Student: The target is a gene transfer agent family protein from Rhizobiaceae, possibly a single domain of it: MTVWKGGDHRFELRIGEFRALQSATGVGPLFLLGRIAGSQWFVDDIIETVRLGLIGGGVDDQAAKKLVDKVLVDNPTEIFKHAPLALFIIKTSLMGDDNDPVGEDDQGEQNAGSVTNSVA

The starting nanobody, numbered sequentially, is: QVQLVESGGGLVQAGGSLRLSCTASGYTGGIFAMAWYRQAPGKERELVAAIALYEIEIYADSVKGRFTISRDNTKNTVSLQMDSLKPEDTAVYYCNADGWDPGRRRFGSFWGQGTQVTVSS

Tutor: All structures and binding effects here are model predictions, so experiments might show something different.

Student: Assess whether F110H damages binding to the target.

Tutor: It does; predicted binding suffers badly. The binder's Phe110, in CDR3, has no steady target contact, and with the more polar histidine the complex has no reliable placement. Lost contacts cannot explain this, though the phenylalanine might support the loop's shape.

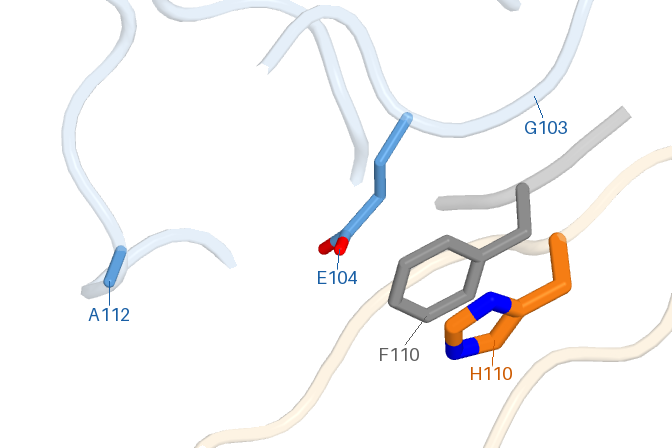
F110H near target Gly103, Glu104 and Ala112, with the old side chain gray, the new one orange and target residues blue. Each close-up shows one of several predicted models, with close polar atoms joined by dashes; the text counts only contacts that most of the models share.

Student: Does S109N make this a better or a worse binder?

Tutor: A worse one, by prediction. Ser109 in CDR3 only grazes target Lys91 and Asn99, and the asparagine variant's position is uncertain. A bulkier side chain may fit poorly, but those faint contacts settle little.

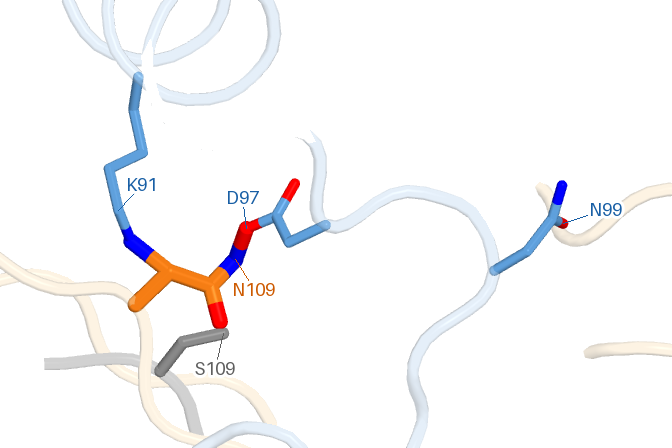
S109N with target Lys91, Asp97 and Asn99.

Student: Characterise the effect of W100H on binding.

Tutor: Strongly unfavourable in the model. Trp100 in CDR3 lies against Gly34, Ala37 and Gly38 of a target helix, while histidine yields no dependable arrangement. Such small residues leave a shallow surface that a broad indole ring probably covers better.

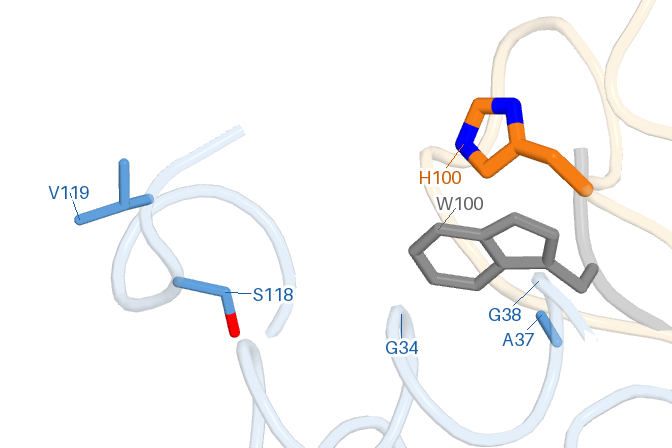
W100H with target Gly34, Ala37, Gly38, Ser118 and Val119.

Student: Does I58F damage binding?

Tutor: It does; computed binding suffers. Ile58 in CDR2 rests against target Thr2 and Phe88, and the variant cannot be placed with confidence. Both side chains are hydrophobic, so the ring's size or shape may be the trouble.

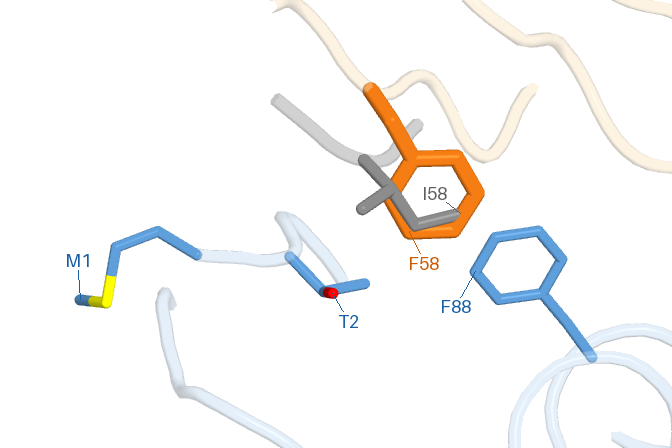
I58F with target Met1, Thr2 and Phe88.

Student: Is the binder better or worse with R106P?

Tutor: Worse, as modelled. Arg106 in CDR3 touches target Ala112 and Gly113, and with proline no clear binding position emerges. Proline removes a long side chain and restricts the backbone, either of which could unsettle the loop.

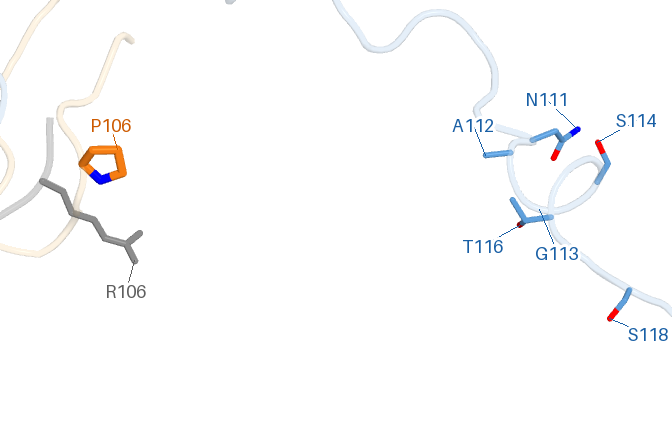
R106P with target Asn111, Ala112, Gly113, Ser114, Thr116 and Ser118.

Student: What is the effect of F32W/G108E?

Tutor: Very favourable: predicted binding improves greatly, and this variant becomes the incumbent. In CDR1, Phe32 meets target Leu87, whereas Trp32 also reaches Phe88. Position 108 in CDR3 has no steady contact as glycine or glutamate.

The binder shifts, bringing its Ile56 onto target Trp4, while its Ala33 and Ala50 leave target Phe88 and its Ala52 slips from target Pro84. The larger ring plausibly suits this hydrophobic helix, but neither substitution is tested alone, so neither can take the credit.

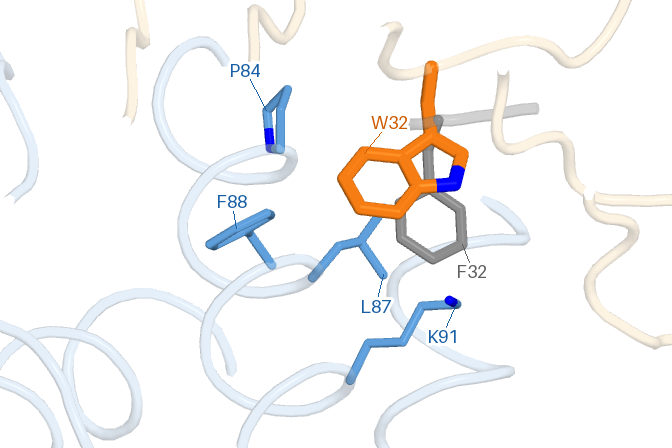
F32W with target Pro84, Leu87, Phe88 and Lys91.

Student: Assess whether F107D harms the incumbent's binding.

Tutor: It does, severely, in the prediction. Phe107 in CDR3 nestles against target Leu33, Ala37 and Lys91. With aspartate the binder sits differently, and Asp107 forms salt bridges with target Lys5 and Lys81, close to the like-charged Glu78. Those ion pairs apparently cannot make up for the lost nonpolar packing.

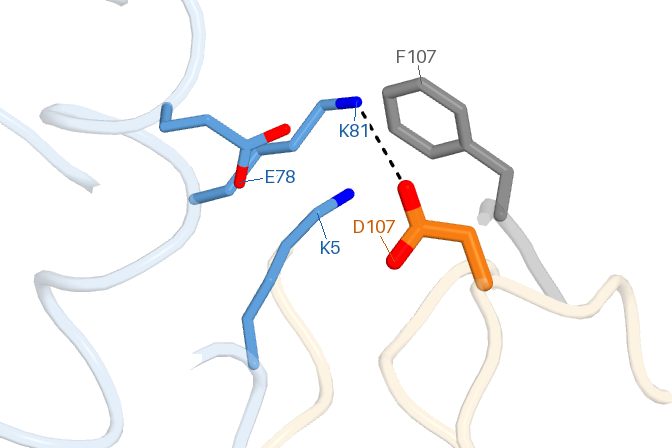
F107D with target Lys5, Glu78 and Lys81, the old binder laid onto the new pose.

Student: Does Y54Q/F107W give a better or a worse binder?

Tutor: A worse one, computationally. Tyr54 in CDR2 lies against target Phe80, Lys81 and Pro84, but Gln54 holds no steady contact. Trp107 keeps target Leu33 and Ala37 and trades Lys91 for Leu87. As the binder shifts, its Leu53 gains target Pro84 and its Ile56 loses target Trp4. Losing the tyrosine's packing is a plausible cause, though the tryptophan may contribute.

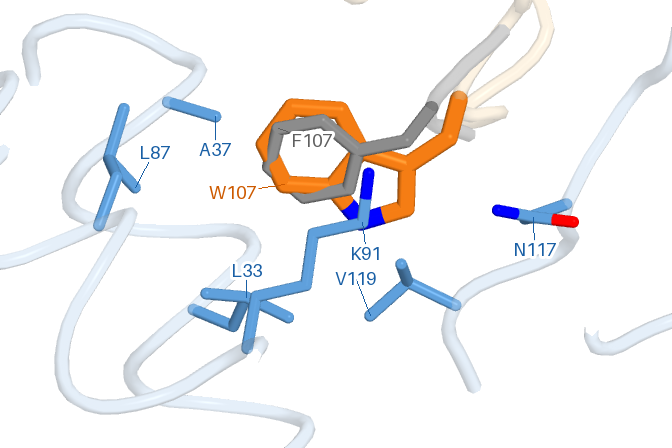
F107W with target Leu33, Ala37, Leu87, Lys91, Asn117 and Val119.

Student: Characterise the effect of R105G.

Tutor: Unfavourable: predicted binding suffers. Neither residue at this CDR3 position steadily touches the target, yet the binder moves and its Ile56 comes off target Trp4. Any cause seems indirect, perhaps the flexibility glycine adds.

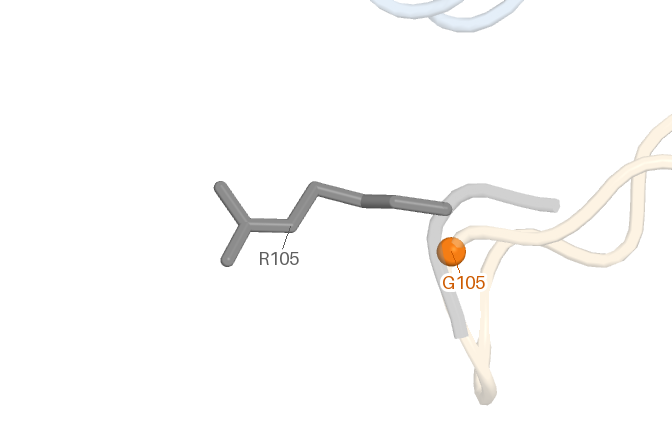
R105G, with the old binder laid onto the new pose and no target residue near enough to draw.

Student: Does A33L damage binding?

Tutor: It doesn't; modelled binding improves greatly, making this the incumbent. The binder's Ala33 in CDR1 has no steady contact, while leucine reaches target Phe88, probably filling a hydrophobic gap.

The binder also resettles. Its framework Leu47 meets target Asp97, and its Trp100 exchanges target Gly34 for Val119 and hydrogen-bonds to the backbone of target Ala37. Binder Ile56 loses target Trp4. The benefit may therefore extend beyond the leucine's own contact.

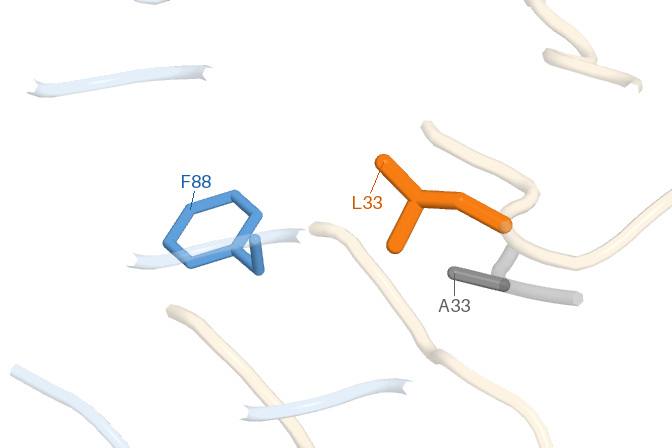
A33L with target Phe88.

Student: Is the binder better or worse with Y59N?

Tutor: Much worse, by prediction. Tyr59 in CDR2 makes a backbone hydrogen bond with target Met1 and leans on target Val3. Asparagine keeps the bond but loses the packing. Elsewhere, binder Asn96 loses its hydrogen bond to target Asn99, and binder Glu108, which in this incumbent bonds to and rests on target Ser114, lets go. Backbone pairing alone seems insufficient here.

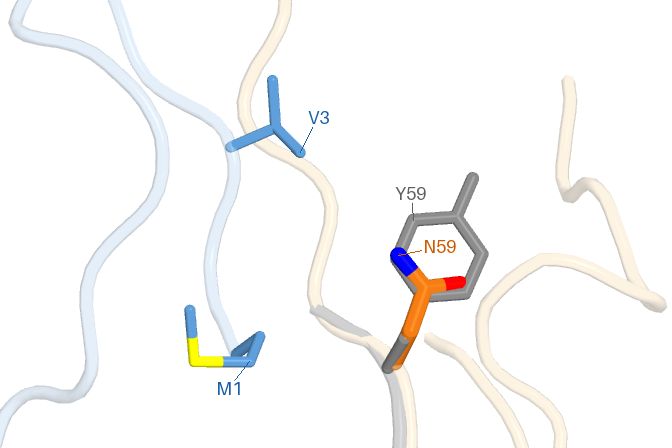
Y59N with target Met1 and Val3.

Student: What does W100I do to binding?

Tutor: It is strongly unfavourable in the model. Trp100 covers target Ala37, Gly38 and Val119 and bonds to the Ala37 backbone, whereas isoleucine retains only packing on Ala37. The binder shifts and its Leu47 gains target Phe88, but its Arg105 loses hydrogen bonds to target Val119 and Ala120, and its Arg106 leaves target Ser118. Histidine offers a ring NH and isoleucine hydrophobicity, yet both fare badly, suggesting that the indole's breadth matters.

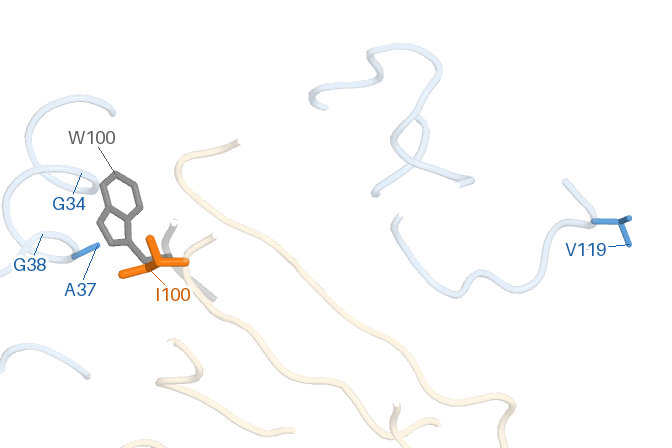
W100I with target Gly34, Ala37, Gly38 and Val119.

Student: Assess whether Y54L/S109T damages binding.

Tutor: It does; predicted binding suffers. Leu54 keeps none of the tyrosine's contacts with target Phe80, Lys81 and Pro84. Ser109 now packs and pairs backbones with target Val115, but Thr109 merely brushes target Val102. Also lost are binder Arg45's salt bridge to target Asp100, binder Leu47's contact with target Asp97 and binder Glu108's hydrogen bond to target Ser114. Both substituted positions lose contacts, so the blame cannot be apportioned.

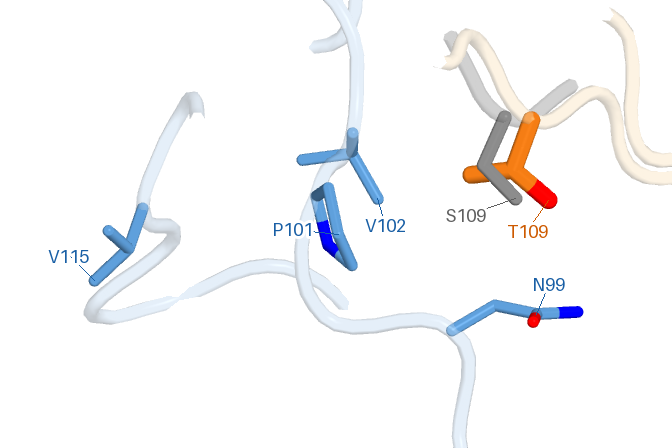
S109T with target Asn99, Pro101, Val102 and Val115.

Student: Does A52L make a better or a worse binder?

Tutor: A better one, as computed, and it becomes the incumbent. Ala52 in CDR2 hardly reaches target Pro84, while leucine fits against Pro84, Leu85 and Phe88. Binder Leu53 also gains target Pro84, and binder Ile56 regains target Trp4. The longer nonpolar side chain seems to fill spare room along the helix.

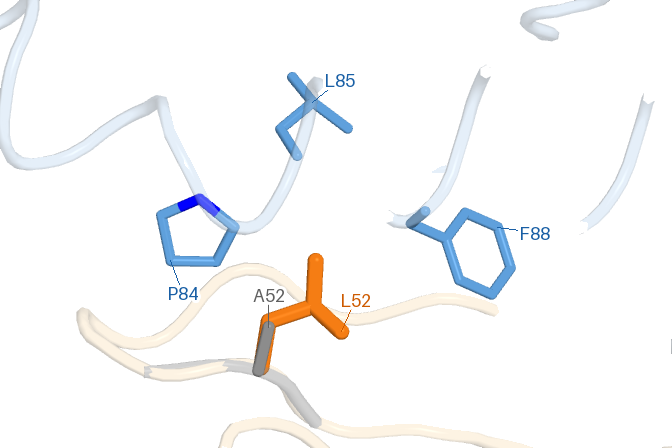
A52L with target Pro84, Leu85 and Phe88.

Student: Characterise the effect of S109G.

Tutor: Neutral: predicted binding is about the same, and the incumbent stays. Glycine gives up serine's packing on target Val115 but keeps the backbone hydrogen bond. This position appears to need its backbone more than its side chain, and the poorer asparagine and threonine variants are consistent with limited room.

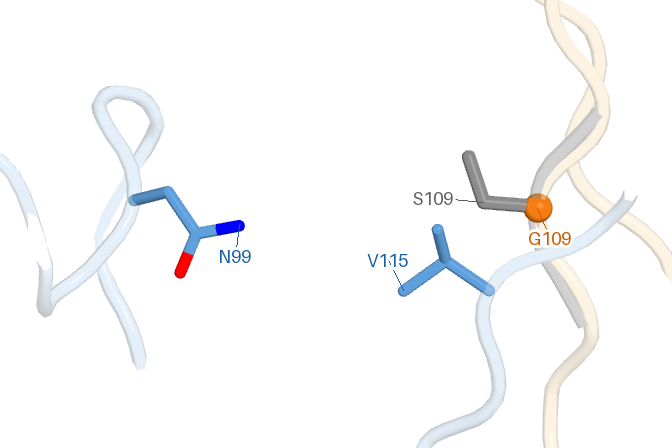
S109G with target Asn99 and Val115.

Student: Which design is best overall?

Tutor: The one carrying F32W/A33L/A52L/G108E, predicted to bind far better than the start and with a confidently modelled interface: QVQLVESGGGLVQAGGSLRLSCTASGYTGGIWLMAWYRQAPGKERELVAAILLYEIEIYADSVKGRFTISRDNTKNTVSLQMDSLKPEDTAVYYCNADGWDPGRRRFESFWGQGTQVTVSS

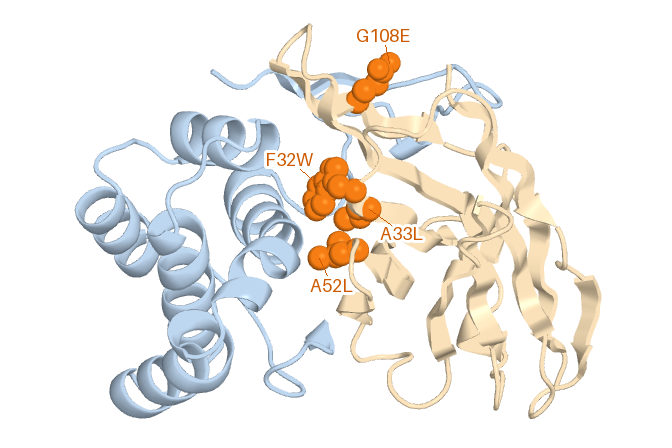
The whole final complex, with the target pale blue, the binder pale orange and side chains that differ from the start as orange spheres.

Student: What does this target want from a binder?

Tutor: The predictions favour hydrophobic coverage of the target helix bearing Pro84, Leu85, Leu87 and Phe88. Binder leucines at 33 and 52 each improve on alanine, alongside Trp32, Tyr54 and Ile58. They also favour binder Trp100 over target Ala37 and Val119, and binder Phe107 against target Leu33, Ala37 and Lys91.

Backbone pairing holds both ends of the target chain. Binder Glu57 and Tyr59 pair with target Val3 and Met1, with the tyrosine ring adding packing, while binder Phe107 and a small residue at 109 pair with target Asn117 and Val115. Salt bridges join binder Asp98 to target Lys91 and binder Lys64 to target Asp8, though neither position is varied.

In the binder, the predictions argue against smaller replacements for Tyr59 or Trp100, aspartate at 107, phenylalanine at 58 and, less certainly, replacing Tyr54 or enlarging Ser109. They also discourage glycine at 105, proline at 106 and histidine at 110, so even CDR3 residues with little target contact deserve caution.